Changing a nanobody against a DUF3144 domain protein

A phenylalanine near the start of a helix stood out in a target site that was otherwise largely polar and charged. The target was a DUF3144 domain-containing protein from Pseudomonadota, and the binder was a 123-residue nanobody.

Target sequence: MSENAPAKKTFQERCDEFINVANQQHAETEVENVNTALLFSAARFNVFSTVRQFDDVEKLKEEKQKIIEYFAQRYAEMMNQNFEEYIERFDDYNPN

Starting binder: EVQLVESGGGLVQPGGSLRLSCAASGFTTSPPWMSWVRQAPGKGLEWVATILRTLDFTDYVDSVKGRFTISRDNAKKSLYLQMNSLRAEDTAVYYCAAQGLKSGPGGKPRDYRGQGTLVTVSS

Here is the predicted structure of the unmutated complex.
């Protein structure tokens, strides 16, 4: 069944699309391979979107470490938030 | 048991403002992901806004951008919707929701949604 998509996707819908791709790949390979590819791809796109904001490679070099630390901090926060949800809803995610 | 209770609805003139509140209980910590959705008379549910507990991420349906502001107080486990420049088409029952994402194998968690608070924008 195809969906009409005339409206803006919500954040949840966007996340679910990425997760669905990961689940599809997990059907064909080990979860470790999928996790590594997903994490690397996120980093790749984050760097792509960041470097587009620079006109000067020397300025980019100066900011590189701060940008890395920014993304590392945000990833840690996202991991924590997801852990808290899985802990809070443990039975929903681990049905008998 | 998780419970979400909305308040702050009422009757307001066009151009007016209201602030909705949602108290979340049954969580150990503030819910990590919360939204406002609304249902106008005779219509289906419409997503209005979403906020994450962290990351300063918010998003809104286009029809309310610039007029509505979603916020939260993690210590009080509360969600808010400041609604300014209200219009007749904003009339709806407003619900707060804690929605889940797809996970790996095994399906998706159920959504939590409160009972709603009515906002009527009328002369």
């Amino acid at each position: 069944m195809s969906e009409n998509a005339p409206a803006k996707k919500t954040f949840q819908e966007r996340c679910d699309e990425f997760i669905n791709v990961a689940n599809q790949q997990h059907a064909e390979t080990e979860v470790e391979n999928v996790n590594t590819a997903l994490l690397f791809s996120a980093a790749r796109f984050n760097v792509f979107s960041t470097v587009r904001q620079f006109d000067d490679v020397e300025k980019l070099k100066e900011e590189k470490q701060k940008i890395i630390e920014y993304f590392a901090q945000r990833y840690a926060e996202m991991m924590n938030q997801n852990f808290e949800e899985y802990i809070e809803r443990f039975d929903d995610y681990n049905p008998n | 048991e998780v419970q979400l209770v909305e308040s702050g609805g009422g009757l307001v003139q066009p151009g007016g403002s209201l602030r909705l509140s949602c108290a979340a209980s049954g969580f150990t910590t503030s819910p990590p992901w919360m939204s406002w959705v609304r249902q106008a008379p005779g219509k289906g549910l419409e997503w209005v806004a979403t906020i994450l507990r962290t990351l300063d991420f918010t998003d809104y349906v286009d029809s309310v951008k610039g007029r509505f502001t979603i916020s939260r107080d993690n210590a009080k486990k509360s969600l808010y919707l400041q609604m300014n420049s209200l219009r007749a088409e904003d009339t709806a029952v407003y619900y707060c929701a804690a929605q889940g994402l797809k996970s790996g194998p095994g399906g998706k968690p159920r959504d939590y949604r409160g009972q709603g608070t009515l906002v009527t924008v009328s002369s």

All structures and effects on binding were computed predictions, not measurements. Each mutant was made from the running best, and its changes, always in the binder, were carried forward only where stated.

Mutant 1. Serine 103 to asparagine changed a CDR3 residue that hydrogen-bonded to the target's Asn23 and Tyr86 and lay against Tyr93. If this change were made, binding would probably be untouched. Asn103 kept the backbone bond to Asn23 and rested on Tyr86, suggesting that the serine hydroxyl was dispensable.

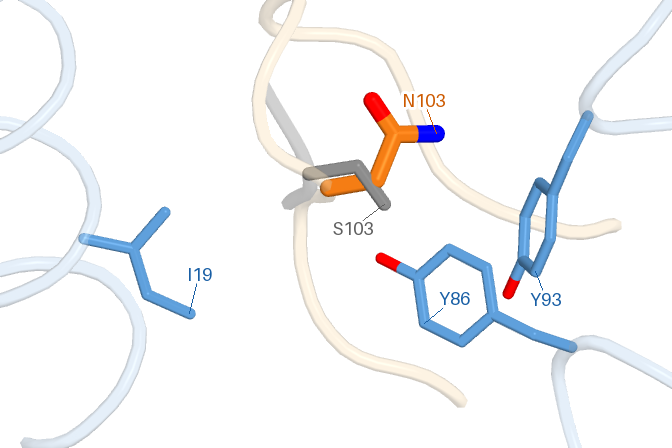
Serine 103 (gray) to asparagine (orange), with target Ile19, Tyr86 and Tyr93 in blue. These views use one predicted model apiece and draw its polar contacts as dashes; the text goes by what most predictions agree on, which may be fewer bonds.

Mutant 2. Threonine 29 to glutamate altered a CDR1 residue that only grazed target Glu84 and Glu88. The predicted difference in binding was negligible. Glu29 sat near the like charge of Glu84, apparently at little cost.

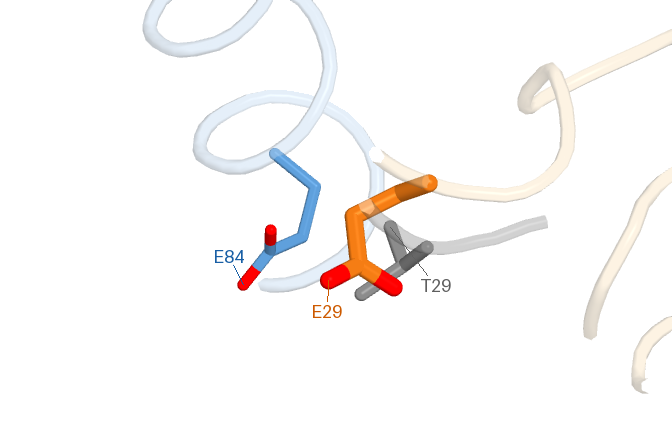
Threonine 29 to glutamate, with target Glu84.

Mutant 3. Aspartate 59 to leucine replaced the CDR2 salt-bridge partner of target Lys8. As modeled, it appeared to impair binding. The mutant could not be placed reliably, so loss of the charge pair was only a plausible cause.

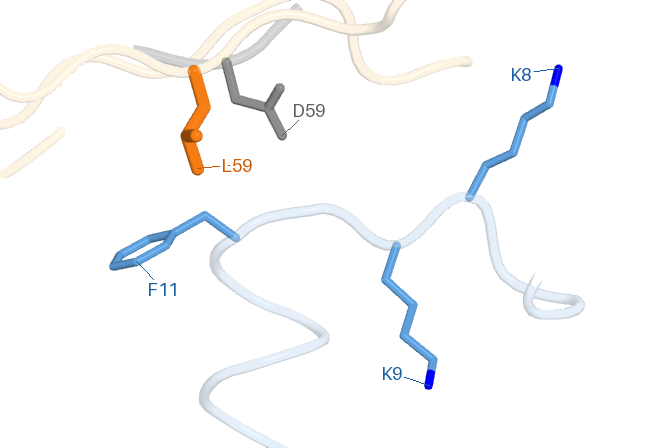
Aspartate 59 to leucine, with target Lys8, Lys9 and Phe11.

Mutant 4. Proline 32 to glycine removed a CDR1 ring that rested on target Gln81 and Glu85. Per the computation, it boosted binding, and it joined the running best. Gly32 made a backbone hydrogen bond to Gln81, while binder Leu52 left target Phe11. A more flexible loop may have settled more easily against the helix.

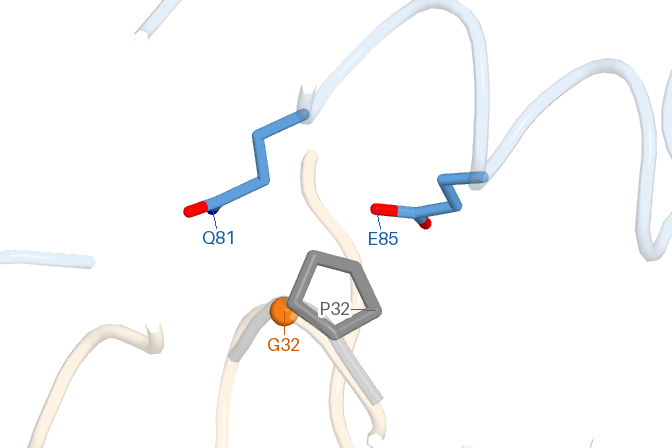
Proline 32 to glycine, with target Gln81 and Glu85.

Mutant 5. Leucine 55 to tyrosine enlarged a CDR2 side chain lying on target Arg74 and Met78. Binding would be expected to stay about the same. Tyr55 kept both partners, suggesting room for either side chain. Added contacts from binder Thr29 and Leu52 to target Glu84 and Phe11 brought no evident benefit.

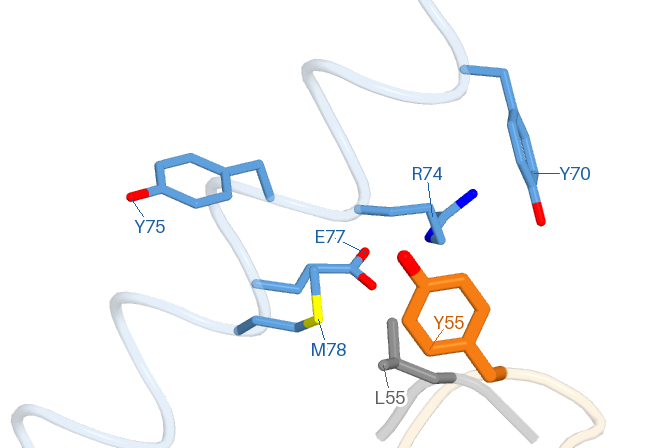
Leucine 55 to tyrosine, with target Arg74, Glu77 and Met78.

Mutant 6. Aspartate 59 to glutamate lengthened a residue that now touched target Phe11 and hydrogen-bonded to its backbone. The computed effect on binding was essentially none. Glu59 kept both interactions, which, alongside the leucine result, suggested that the carboxylate mattered more than its reach.

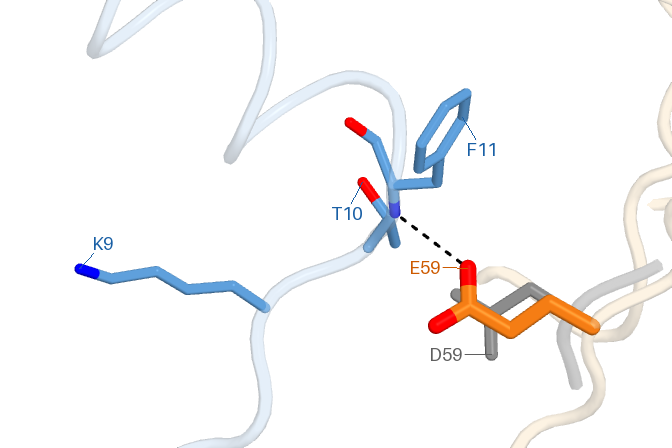
Aspartate 59 to glutamate, with target Lys9, Thr10 and Phe11.

Mutant 7. Phenylalanine 27 to asparagine in CDR1 came with serine 103 to leucine. Phe27 had brushed target Glu88, while Ser103 met target Asn23 and Tyr93. The modeled pair appeared to weaken binding. Asn27 settled against Glu88, and Leu103 lay on target Tyr86 and Tyr93 without the backbone bond to Asn23. That loss may have mattered, but neither change was isolated.

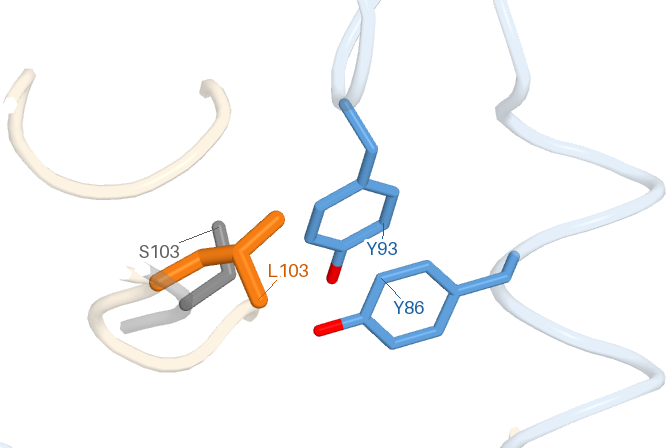
Serine 103 to leucine, with target Tyr86 and Tyr93.

Mutant 8. Tryptophan 33 to valine in CDR1 accompanied leucine 101 to lysine in CDR3. Trp33 had covered target Phe11 and Gln12, and Leu101 target Gln12, Cys15 and Ile19. By the prediction, binding was severely compromised. No dependable pose emerged. Lost aromatic bulk, a charge on a nonpolar patch, or both could have been responsible.

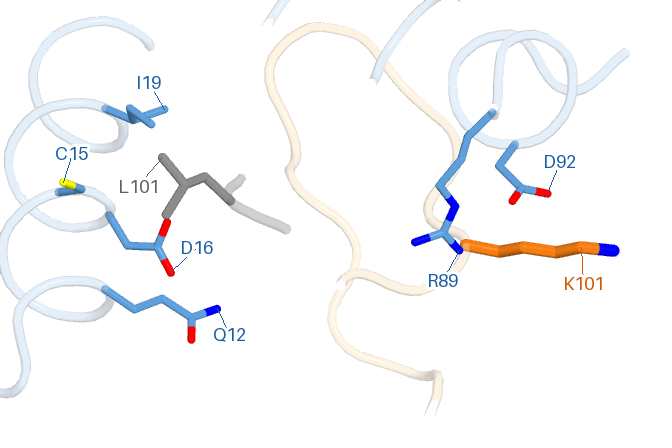
Leucine 101 to lysine, laid onto the earlier design's pose, with target Gln12, Cys15 and Ile19.

Mutant 9. Glycine 100 to phenylalanine added a side chain where the CDR3 backbone hydrogen-bonded to target Gln12. Binding would be expected to improve, and this became the running best. Phe100 kept that bond and lay across target Glu85 and Arg89, probably covering the carbon stretches of their side chains. Binder Tyr112 gained a hydrogen bond to Arg89, while binder Thr28 and Arg110 each lost one.

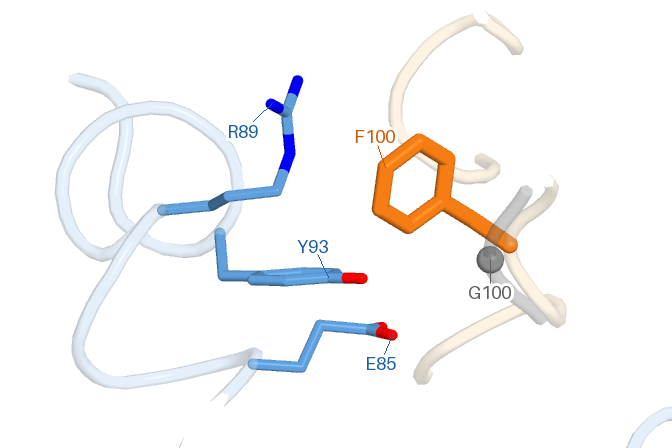
Glycine 100 to phenylalanine, with target Glu85, Arg89 and Tyr93.

Mutant 10. Tryptophan 33 to leucine was paired with arginine 53 to asparagine in CDR2. Trp33 had touched target Phe11, Gln12 and Cys15, while Arg53 leaned on target Gln81 and formed a salt bridge with Glu84. The predicted effect on binding was an increase, and both changes were kept. Leu33 still met Phe11 and Gln12, Asn53 traded the salt bridge for a hydrogen bond to Gln81, and binder Thr29 and Asp111 gained bonds to target Glu88 and Gln12. Smaller side chains may have let the loops seat better, though neither could be credited alone.

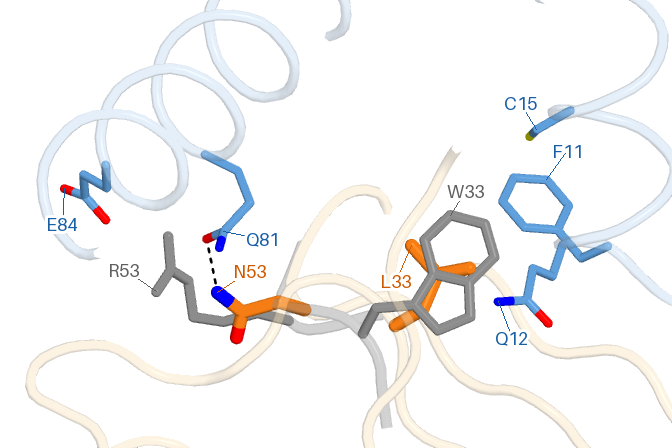
Tryptophan 33 to leucine and arginine 53 to asparagine, with target Phe11, Gln12, Gln81 and Glu84.

Mutant 11. Phenylalanine 100 to valine came with glycine 104 to alanine. Phe100 had covered target Glu85 and Arg89, while Gly104 skimmed target Asn23. In the model, the pair appeared to impair binding. Val100 kept only the backbone bond to target Gln12, and Ala104 added no contact. Losing the ring was a likely cause, though the alanine could have contributed, as neighboring Ser103 lost its bond to target Tyr86.

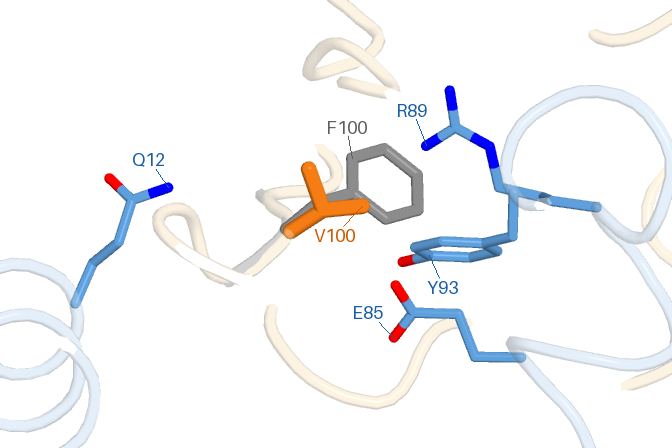
Phenylalanine 100 to valine, with target Gln12, Glu85 and Arg89.

Mutant 12. Lysine 102 to proline changed a CDR3 residue that hydrogen-bonded to target Asn20 and, through its backbone, to target Asp16. Per the computation, binding fell sharply. Pro102 touched target Asp16 and Ile19 but made neither bond, and binder Asp62 lost its salt bridge to target Lys8. Proline has no amide hydrogen to donate and restricts the backbone, which probably explained much of the drop.

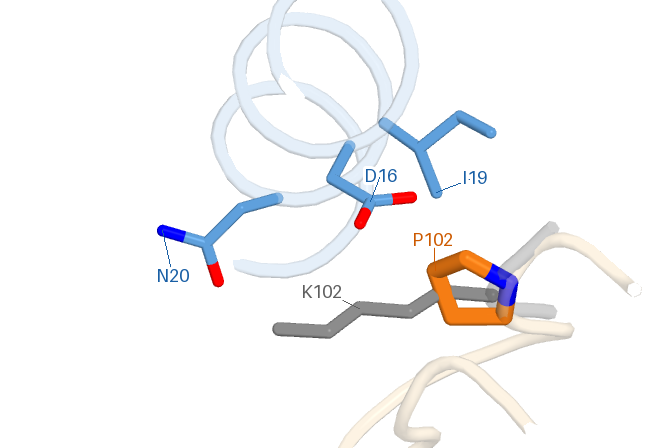
Lysine 102 to proline, with target Asp16, Ile19 and Asn20.

Mutant 13. Threonine 29 to leucine replaced a residue that by now lay on target Glu84 and bonded to target Glu88 through both backbone and side chain. Predicted binding would probably be unaffected. Leu29 lost only the side-chain bond, so the hydroxyl seemed to contribute little.

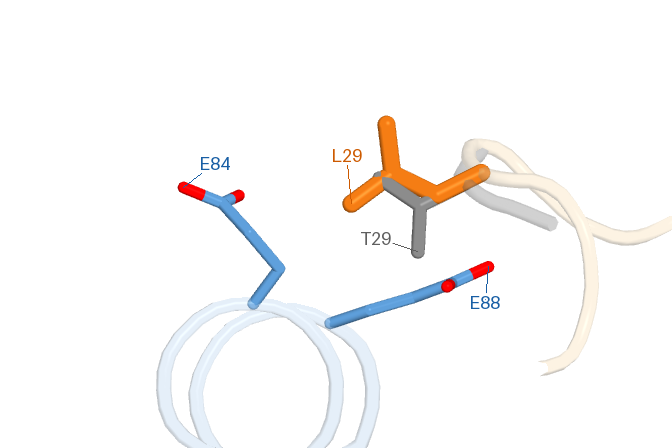
Threonine 29 to leucine, with target Glu84 and Glu88.

Mutant 14. Leucine 33 to isoleucine moved the branch point of a side chain touching target Phe11 and Gln12. The computed shift in binding was negligible. Ile33 retained only Phe11, perhaps the more important partner.

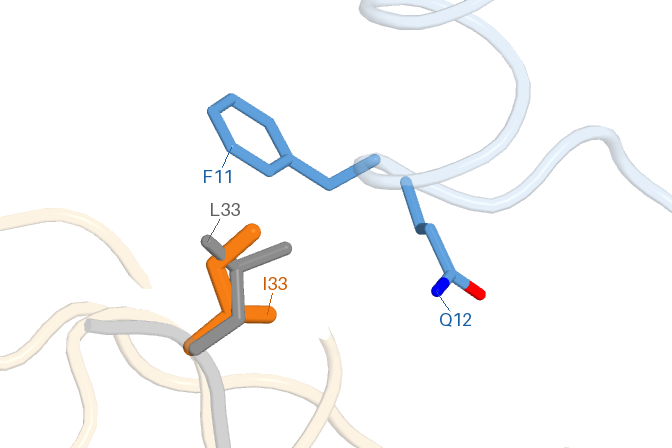
Leucine 33 to isoleucine, with target Phe11 and Gln12.

Mutant 15. Phenylalanine 100 to glycine restored the starting residue where the ring lay over target Glu85 and Arg89. The modeled reversal appeared to weaken binding. Gly100 held the backbone bond to target Gln12, but the ring's contacts vanished and binder Leu101 left target Ile19. This supported a contribution from the ring itself.

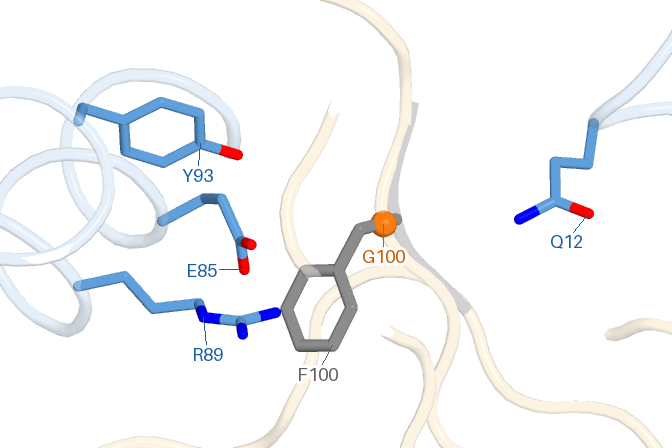
Phenylalanine 100 to glycine, with target Gln12, Glu85 and Arg89.

Mutant 16. Tyrosine 112 to glutamine altered a CDR3 residue hydrogen-bonded to target Arg89. By the prediction, it was neutral. Gln112 scarcely reached Arg89, implying that the bond was worth little.

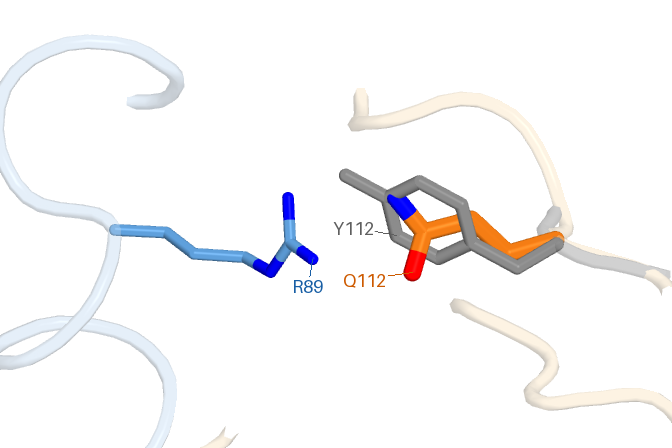
Tyrosine 112 to glutamine, with target Arg89.

Mutant 17. Glutamine 99 to glutamate put a charge on a CDR3 residue that touched and hydrogen-bonded to target Gln12. Binding would be expected to hold steady. Glu99 stayed against Gln12 without the bond, which therefore seemed optional.

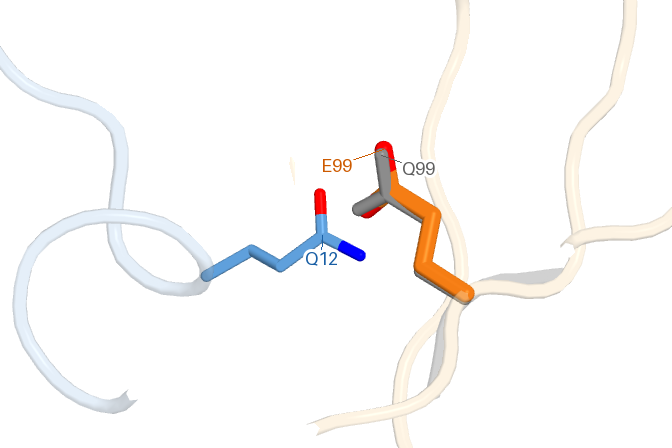
Glutamine 99 to glutamate, with target Gln12.

Mutant 18. Aspartate 111 to glutamine took the charge off another CDR3 residue hydrogen-bonded to target Gln12. The predicted effect on binding was a decrease. Gln111 found no lasting partner, and binder Pro109 left target Tyr93. The short carboxylate may have both held Gln12 and positioned the loop.

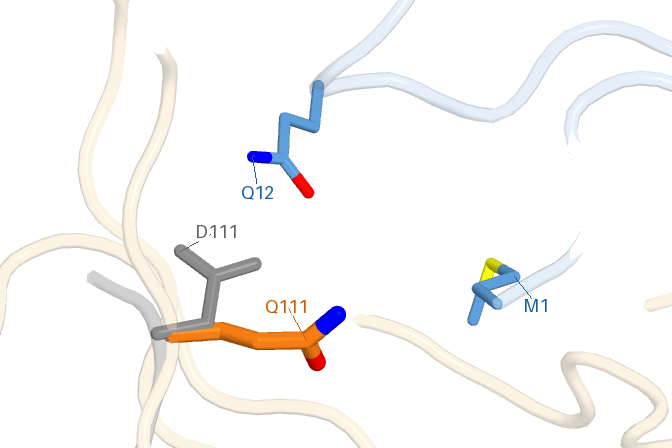
Aspartate 111 to glutamine, with target Met1 and Gln12.

Mutant 19. Leucine 101 to lysine, this time alone, replaced the side chain nestled among target Gln12, Cys15 and Ile19. As modeled, it appeared to impair binding greatly. No trustworthy pose was found, but burying a charge on that largely nonpolar patch was the likely difficulty. This change could have sufficed to explain mutant 8.

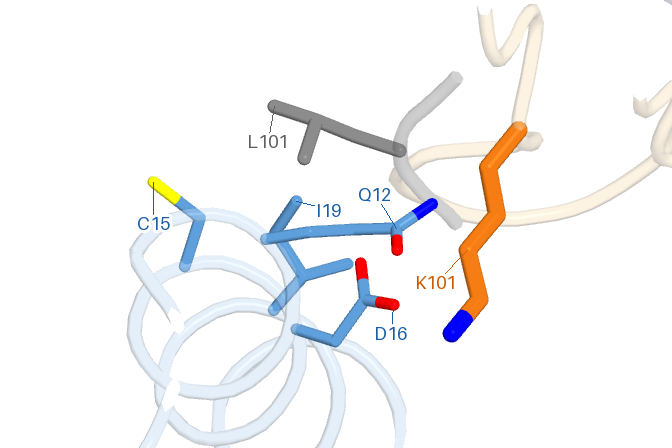
Leucine 101 to lysine, laid onto the earlier design's pose, with target Gln12, Cys15, Asp16 and Ile19.

The overall best was mutant 10, carrying proline 32 to glycine, tryptophan 33 to leucine, arginine 53 to asparagine and glycine 100 to phenylalanine. Its predicted binding was far better than that of the starting binder, with moderate confidence in the modeled interface.

Final binder: EVQLVESGGGLVQPGGSLRLSCAASGFTTSPGLMSWVRQAPGKGLEWVATILNTLDFTDYVDSVKGRFTISRDNAKKSLYLQMNSLRAEDTAVYYCAAQFLKSGPGGKPRDYRGQGTLVTVSS

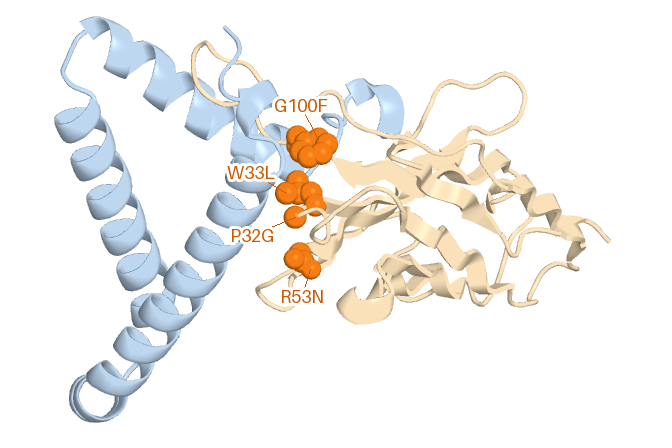
The final complex, with the target pale blue, the binder pale orange and side chains that differ from the start as orange spheres.

The predictions favored a binder anchored by CDR3. That meant an aromatic ring at binder position 100 over target Glu85 and Arg89, a nonpolar leucine at 101 against target Cys15 and Ile19, backbone at 102 and 103 free to bond with target Asp16 and Asn23, and aspartate at 111 facing target Gln12. Elsewhere in the binder, they favored glycine at 32, either acidic residue at 59, and leucine or isoleucine at 33 on target Phe11 together with asparagine at 53 beside target Gln81.

Binder positions 29, 55, 99 and 112 tolerated the changes tried. The predictions argued most strongly against lysine at 101 and proline at 102, and also against losing the ring at 100, replacing the acid at 59 or 111, and combining asparagine at 27 with leucine at 103.